# Side-chain substitutions in a nanobody designed against a WYL domain-containing protein

The target, a WYL domain-containing protein from Methanomicrobiaceae (possibly a single domain of it), has the sequence: MHSKICDAIKTKNQIKIIYDGQTRIINPHLIGIHHKSGKKTLRAYQVGGHSNSGKIPDWRMYSIDKISSVSHLDNSFEINQGYNPNDSHMSSIICRV

The starting binder is a 122-residue nanobody: QVQLVESGGGVVQAGGSLRLSCAASGSSFRILKMAWYRQAPGNVRRLVAAIWASDGETNYEDSVRGRFTISRDNAENTVSLQMNSLKPEDTAIYYCNVKYLLDGSFPGLESWGQGTQVTVSS

Computed backbone of the complex, before any changes:
């Protein structure tokens, strides 16, 4: 699961994920180990799909455990404004843009 | 840096077929994604087809879906584009594009081929 997402991070391609049963279209930027939960966590800029808050586009964290599918999309992205490559919520970095 | 060698372009009649090939070479690299782009005179370069190395997932431009097939030979680090039922509007310079890792390094890198001309006559 996370290796497919990491490939999209490194190529800077958008992906579609199913997260808690809902479709999200995202620009994946970073995978790390969350400093509180110890779980693999994805930092991404959501540009489409479902959002409980309704605020799109916006930065999100996704627990990799809750991602049920990943599809690569044709669209490339540029690094979104507000990205922190030394994400303070992560105790370690697995991959990033 | 990964070097790309393209081949297979040429002149063909409408309804004909061509097969493009692109071989990637270099030291200590791993392919992430291979793609073909094309550029017609006066237009921007546009994606034609892409294939992901990890799972073979493919993407196609709508106008070529069902006529073109992208494929990859992992052993040879070669990507091919089989182009069937060619039309005059397929006339363009076709470019191979590769995204890869060098020595397992981050970040990902990109190389482009020099382009190969495809001309479809009516």
């Amino acid at each position: 699961m996370h290796s497919k997402i990491c490939d999209a991070i490194k190529t800077k391609n958008q992906i579609k994920i199913i997260y808690d049963g809902q479709t999200r279209i995202i620009n994946p930027h970073l995978i790390g180990i969350h400093h509180k939960s110890g779980k693999k966590t994805l930092r991404a800029y959501q540009v489409g799909g479902h959002s409980n808050s309704g605020k799109i586009p916006d930065w999100r964290m996704y627990s990799i455990d809750k991602i049920s599918s990943v599809s690569h999309l044709d669209n490339s992205f540029e690094i979104n404004q507000g990205y922190n490559p030394n994400d303070s919520h992560m105790s370690s970095i697995i991959c990033r843009v | 840096q990964v070097q790309l060698v393209e081949s297979g372009g040429g002149v063909v009649q409408a309804g004909g077929s061509l097969r493009l090939s692109c071989a990637a070479s270099g030291s200590s690299f791993r392919i992430l994604k291979m793609a073909w782009y094309r550029q017609a005179p006066g237009n921007v370069r546009r994606l034609v087809a892409a294939i992901w190395a990890s799972d073979g997932e493919t993407n196609y431009e709508d106008s070529v879906r069902g006529r073109f097939t992208i494929s990859r030979d992992n052993a040879e680090n070669t990507v091919s584009l089989q182009m069937n039922s060619l039309k005059p509007e397929d006339t363009a310079i076709y470019y191979c594009n590769v995204k890869y890792l060098l020595d397992g390094s981050f970040p990902g890198l990109e190389s482009w081929g020099q382009g190969t001309q495809v001309t479809v006559s009516s």

The site on the target comprises helical residues Ser3, Lys4, Asp7, Ala8, Lys10 and Thr11, strand residues His72 and Ile93 to Arg96, and loop residues Asn13, Asp74 and Val97. Numbering runs sequentially along each chain and follows no antibody scheme.

All structures and binding outcomes described here are computed, not measured. Each mutant is made from, and compared with, the best design so far, called the reference. The first reference is the starting nanobody, which has no reliably predicted position on the target.

## D55E, K99Y and F106Y

D55E in CDR2, with K99Y and F106Y in CDR3, likely gives a poorer binder than the reference. The substitutions lengthen an acid, exchange a positive charge for a ring and add a hydroxyl. Neither design docks reliably, so no contact explains the difference.

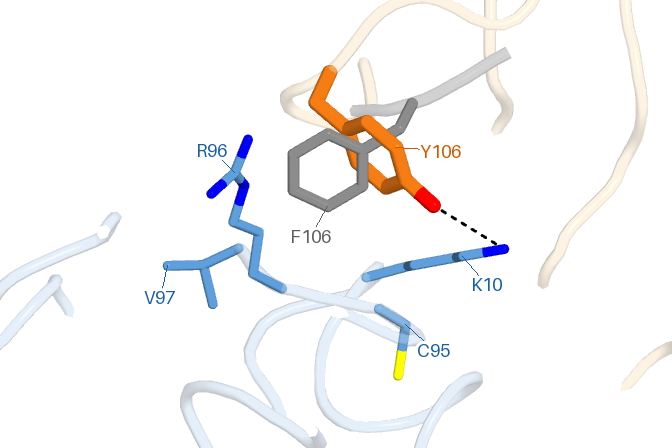
F106Y near target Lys10, Cys95, Arg96 and Val97, with the old side chain gray, the new one orange and target residues blue. Each close-up shows one of several predicted models, with close polar atoms joined by dashes; a bond that most other predictions lack is treated as absent in the text.

## L32V and G108V

With L32V and G108V in place, the binder is predicted to underperform the reference. Valine shortens a CDR1 side chain and restricts the CDR3 backbone where glycine allows freedom. The placement remains uncertain.

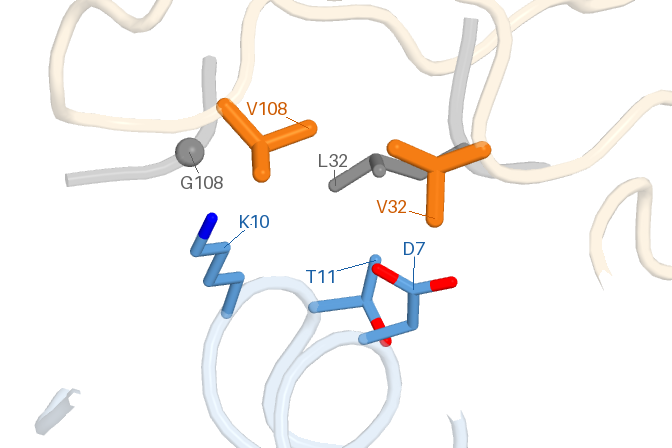
L32V and G108V beside target Asp7, Lys10 and Thr11.

## L32W and L101I

For L32W and L101I, predicted binding is lower. A bulky indole enters CDR1, and a branch moves closer to the CDR3 backbone, but no dependable interface forms.

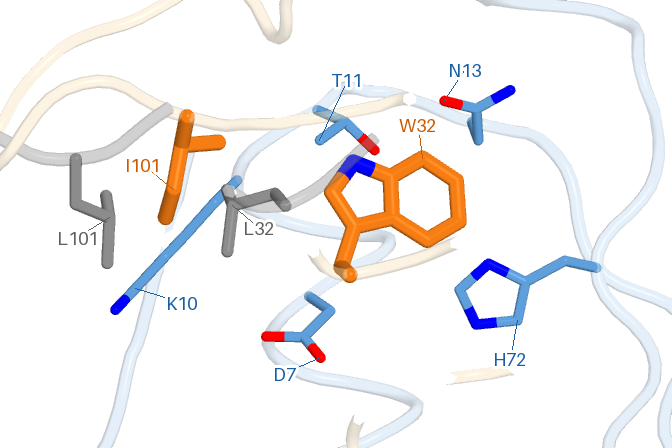
L32W and L101I with target Asp7, Lys10, Thr11, Asn13 and His72.

## W52T and K99N

The W52T, K99N mutant has lower computed affinity than the reference. Small polar residues replace a large CDR2 ring and a long CDR3 cation, and the binding mode is still unresolved.

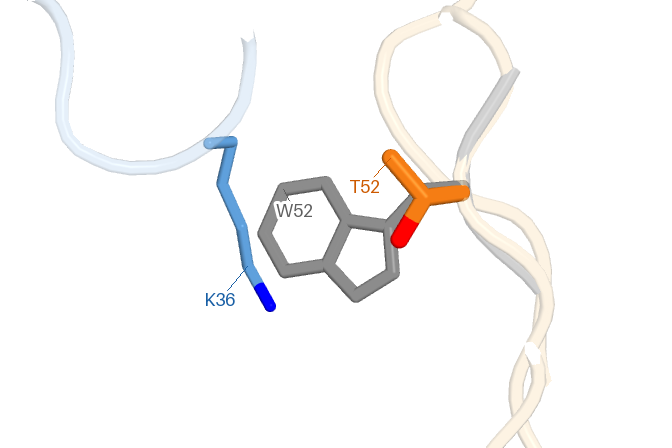
W52T near target Lys36, with the old binder overlaid on the mutant's pose.

## N59Y, L101E and F106D

N59Y, L101E and F106D together likely weaken binding. CDR2 gains a ring and CDR3 trades two hydrophobic residues for acids, with no trustworthy contacts to interpret.

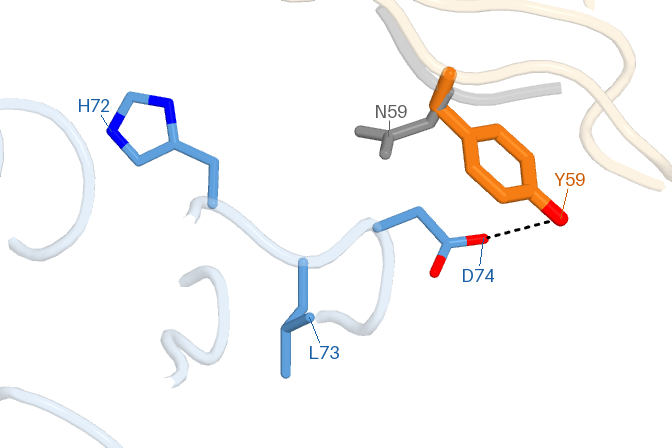
N59Y beside target His72, Leu73 and Asp74.

## K99Y and F106H

Carrying K99Y and F106H, the binder is expected to fall short of the reference. CDR3 loses a charge and now has polar rings at both positions, yet finds no definite seat on the target.

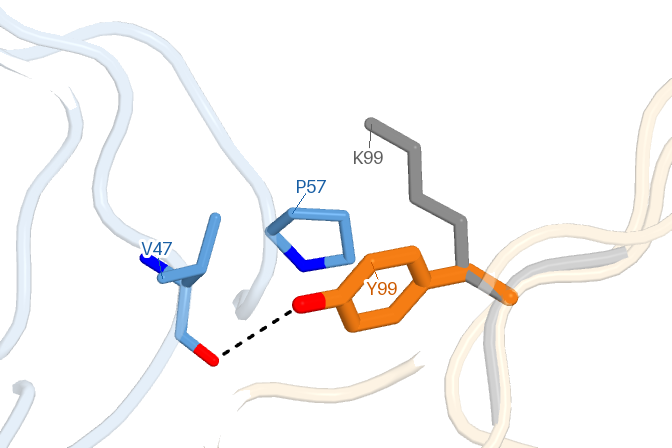
K99Y near target Val47 and Pro57, with the old binder overlaid on the mutant's pose.

## L32Q and W52Q

For L32Q and W52Q, modelled binding is lower. The glutamines offer hydrogen bonding at the cost of hydrophobic surface, but no partners can be assigned to them.

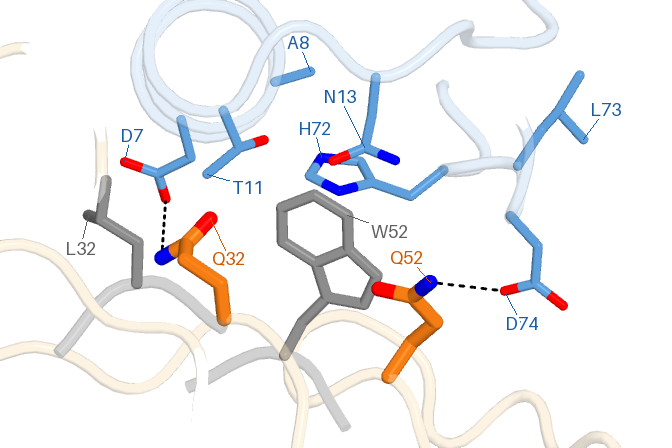
W52Q and L32Q with target residues including Asp7, Thr11, Asn13 and His72.

## W52F and F106T

The W52F, F106T mutant shows lower predicted affinity. Position 52 keeps a smaller ring while position 106 loses its ring altogether, and docking remains ambiguous.

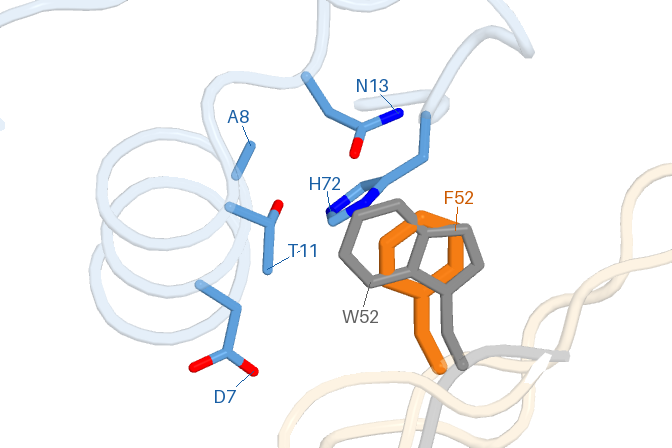
W52F with target Asp7, Ala8, Thr11, Asn13 and His72.

## L32Q and W52T

L32Q with W52T probably makes a poorer binder. This second polar pairing at these positions also leaves the nanobody without a settled orientation.

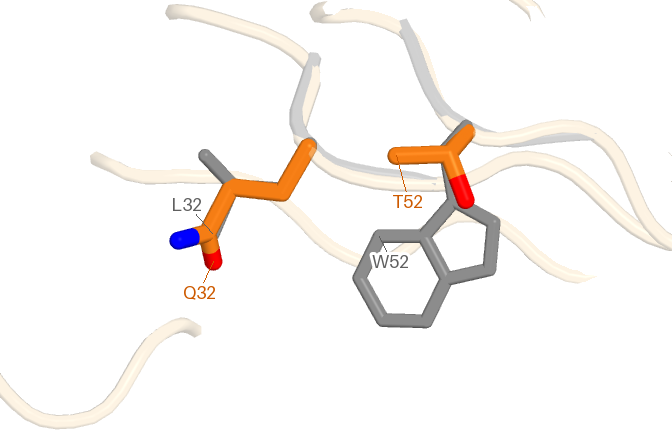
W52T and L32Q, with the old binder overlaid on the mutant's pose and no target residue near enough to draw.

## L32Y and W52S

With L32Y and W52S in place, the binder is predicted to trail the reference. Aromatic bulk moves from CDR2 to CDR1 without yielding a credible complex. The starting nanobody remains the reference.

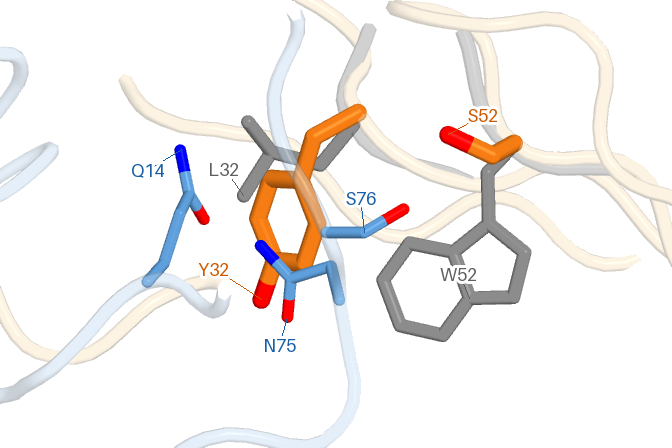
W52S and L32Y near target Gln14, Asn75 and Ser76, with the old binder overlaid on the mutant's pose.

## S54R and L101M

For S54R and L101M, predicted binding is far higher, and this mutant becomes the reference. A well-defined interface now appears. In CDR2, Arg54 lies against target Ser3, Lys4 and Asp7 and forms a salt bridge with Asp7. In CDR3, Met101 rests against target Lys10.

Arginine offers reach and a charge complementary to Asp7, both of which serine lacks, so it plausibly anchors the nanobody on the helix. Flexible methionine may suit the hydrocarbon stem of Lys10. Because the substitutions arrive together, their shares cannot be separated.

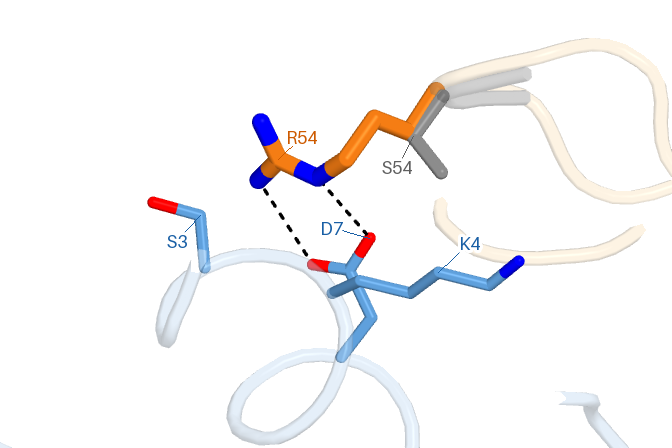
S54R beside target Ser3, Lys4 and Asp7.

## W52F and R54S

The W52F, R54S mutant has far lower computed affinity than the reference and no longer docks reliably. In the reference, Trp52 covers target Asp7, Thr11, Asn13 and His72, bridging helix, loop and strand. Phenylalanine offers less surface for that span, and serine cannot reproduce the Arg54 salt bridge. Either loss could be responsible, and the retained Met101 does not compensate.

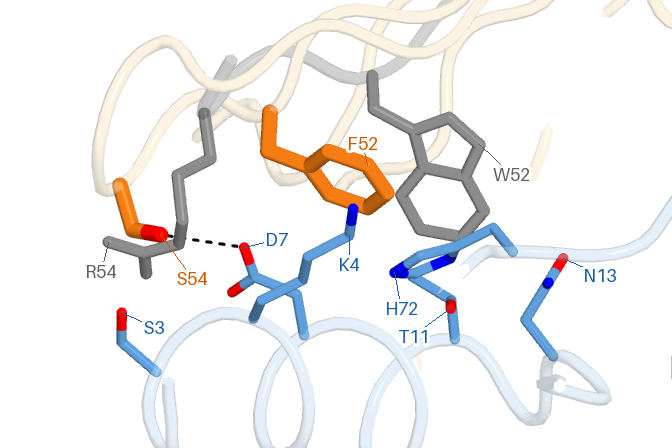
W52F and R54S with target Ser3, Lys4, Asp7, Thr11, Asn13 and His72.

## R54W and K99L

R54W with K99L likely gives a far poorer binder. Tryptophan is large but has no charge to pair with target Asp7. In the reference, Lys99 lies against target Thr11 and hydrogen-bonds to its backbone, which a leucine side chain cannot do. Removing both polar links may explain why the defined binding mode disappears.

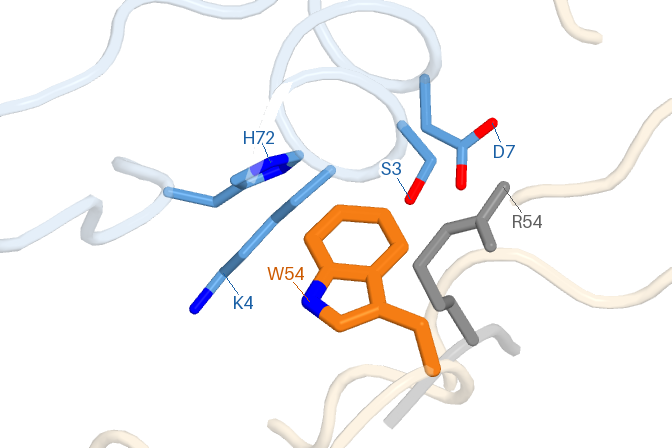
R54W near target Ser3, Lys4, Asp7 and His72.

## F106V and P107L

With F106V and P107L in place, the binder is predicted to outperform the reference, which it replaces. Phe106 makes no persistent target contact, and Pro107 only grazes target Lys10. In the mutant, Val106 forms a backbone hydrogen bond to Lys10, while Leu107 has no consistent partner.

Since the new bond uses the main chain, the gain may come from loop shape, with CDR3 settling differently once a bulky ring and a rigid proline are gone. Earlier mutants that replace Phe106 fare worse, but they carry other changes and lack a defined interface.

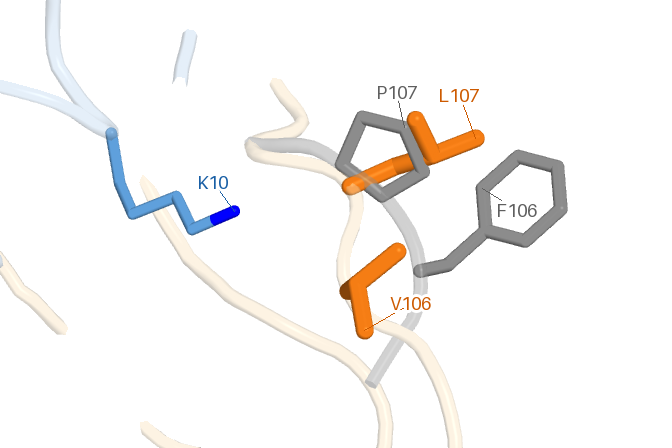
F106V and P107L beside target Lys10.

## R54N and D55Y

For R54N and D55Y, modelled binding is far lower, although the binder still docks. The reference has adjacent salt bridges, from Arg54 to target Asp7 and from Asp55 to target Lys4. Asn54 keeps only a hydrogen bond to Asp7, and Tyr55 merely brushes target Ser3. New packing of binder Asn59 against target Asp74 does not make up the loss. This face of the helix appears to favor complementary charges over neutral polar groups.

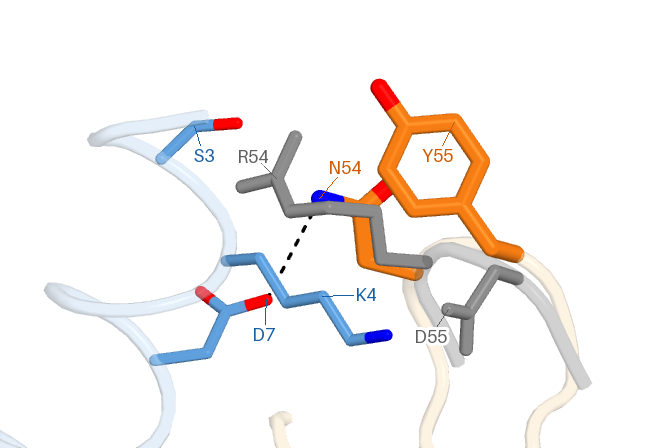
R54N and D55Y with target Ser3, Lys4 and Asp7.

## L32R and G108R

The L32R, G108R mutant shows far lower predicted affinity and loses its defined placement. In the reference, Leu32 sits against target Thr11 and Gly108 lightly touches target Lys10. Two long cations could crowd this surface and repel Lys10, although the unresolved complex cannot confirm this.

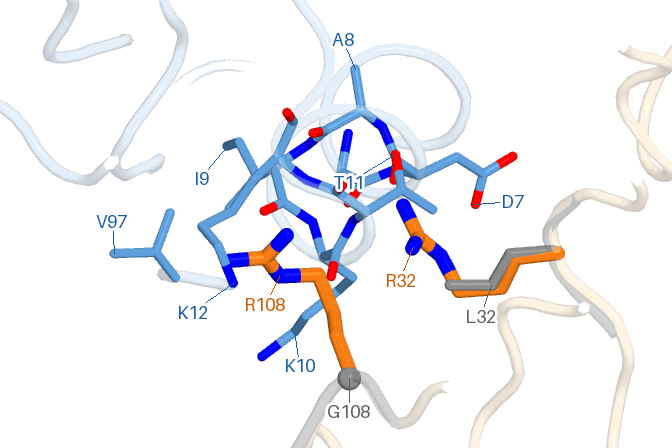
L32R and G108R with target residues including Asp7, Lys10, Thr11 and Lys12, the mutant overlaid on the earlier design's pose.

## E57N, M101D and L109E

E57N, M101D and L109E together likely improve binding, and this mutant becomes the reference. Asp101 preserves methionine's packing against target Lys10 and adds a salt bridge, a plausible source of the gain. Glutamate at 101 appears in an earlier, poorer mutant, so an acid here may help only once the binder is anchored. Position 109 has no lasting target contact as either leucine or glutamate.

E57N looks costly in isolation. Glu57 in CDR2 forms a salt bridge with target Lys4, packs against target His72 and hydrogen-bonds to both its side chain and its backbone, whereas Asn57 holds no steady contact.

The surrounding interface also shifts. The binder's backbone hydrogen bond to Lys10 passes from Val106 to Ser105, and binder Arg30 comes close to the like-charged Lys10. Binder Asn59 loses its bond to the His72 backbone and packs against target Asp74, which binder Leu47 no longer touches. No single substitution can be credited with the net improvement.

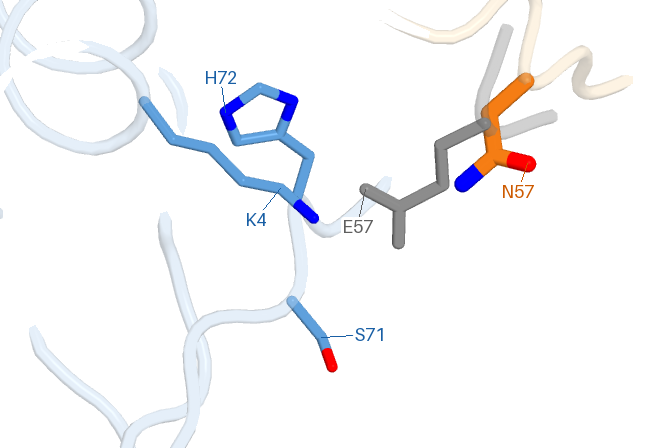
E57N near target Lys4, Ser71 and His72.

## L32Y, D55N and S105W

With L32Y, D55N and S105W in place, the binder is expected to fall far below the reference, and its docking becomes uncertain. Tyrosine may fit poorly where Leu32 nestles against target Lys10 and Thr11. Neutral Asn55 cannot keep the salt bridge to target Lys4. Tryptophan could in principle make the backbone bond that Ser105 makes to Lys10, but its bulk may displace the loop.

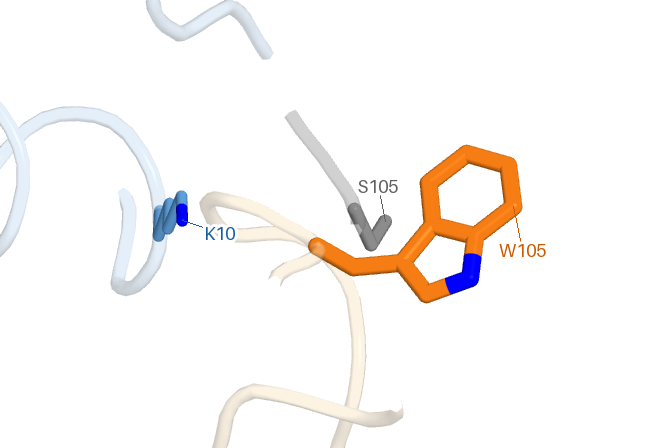
S105W beside target Lys10, with the mutant overlaid on the earlier design's pose.

## L107V and G108P

For L107V and G108P, predicted binding is far lower, and no dependable complex remains. In the current reference, Leu107 lies against target Arg96, and the shorter valine may not reach it. Gly108 only skims target Lys10, but proline restricts the backbone and removes an amide hydrogen, which could distort CDR3.

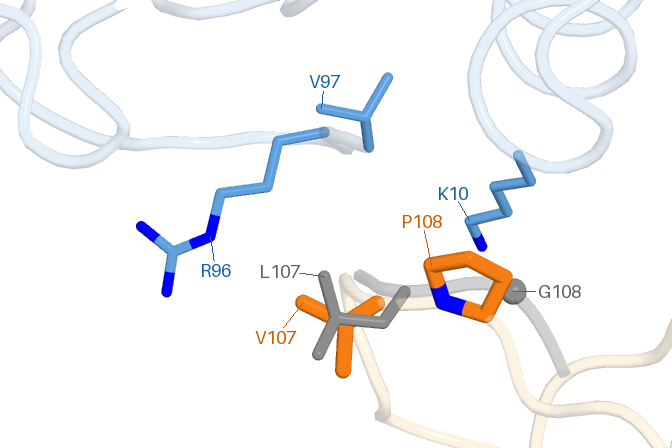
L107V and G108P with target Lys10, Arg96 and Val97.

## The resulting design

The best design overall carries S54R, E57N, L101D, F106V, P107L and L109E relative to the start: QVQLVESGGGVVQAGGSLRLSCAASGSSFRILKMAWYRQAPGNVRRLVAAIWARDGNTNYEDSVRGRFTISRDNAENTVSLQMNSLKPEDTAIYYCNVKYDLDGSVLGEESWGQGTQVTVSS

It is predicted to bind far better than the starting nanobody, through a confidently modelled interface. Alongside the contacts already described, binder Lys33 hydrogen-bonds to target Asn13. Val106 packs against target Ile94 and Cys95 and forms a backbone-to-backbone hydrogen bond with Arg96.

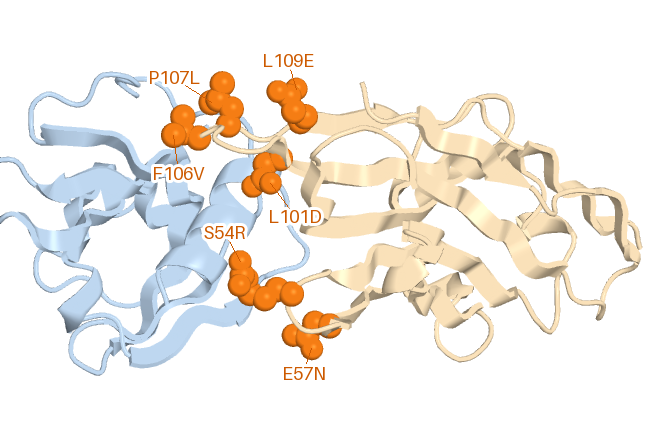
The whole final complex, with the target pale blue, the binder pale orange and side chains that differ from the start as orange spheres.

## What the target asks of a binder

The predictions favor a binder that matches the alternating charges of the target helix, with an acid at 55 for Lys4, arginine at 54 for Asp7 and aspartate at 101 for Lys10. Around these, they favor a broad tryptophan at 52 spanning the helix and His72, leucine at 32 against Lys10 and Thr11, and lysine at 99 to bond to the Thr11 backbone. In CDR3, the preferred arrangement is serine at 105, aliphatic residues at 106 and 107 against the target strand, and glycine at 108. The contacts of Glu57 appear dispensable.

The predictions disfavor neutral residues at 54 and 55, smaller side chains at 52, added bulk or positive charge near Lys10, and proline at 108. Every mutant combines substitutions, so these preferences are inferences from groups of changes.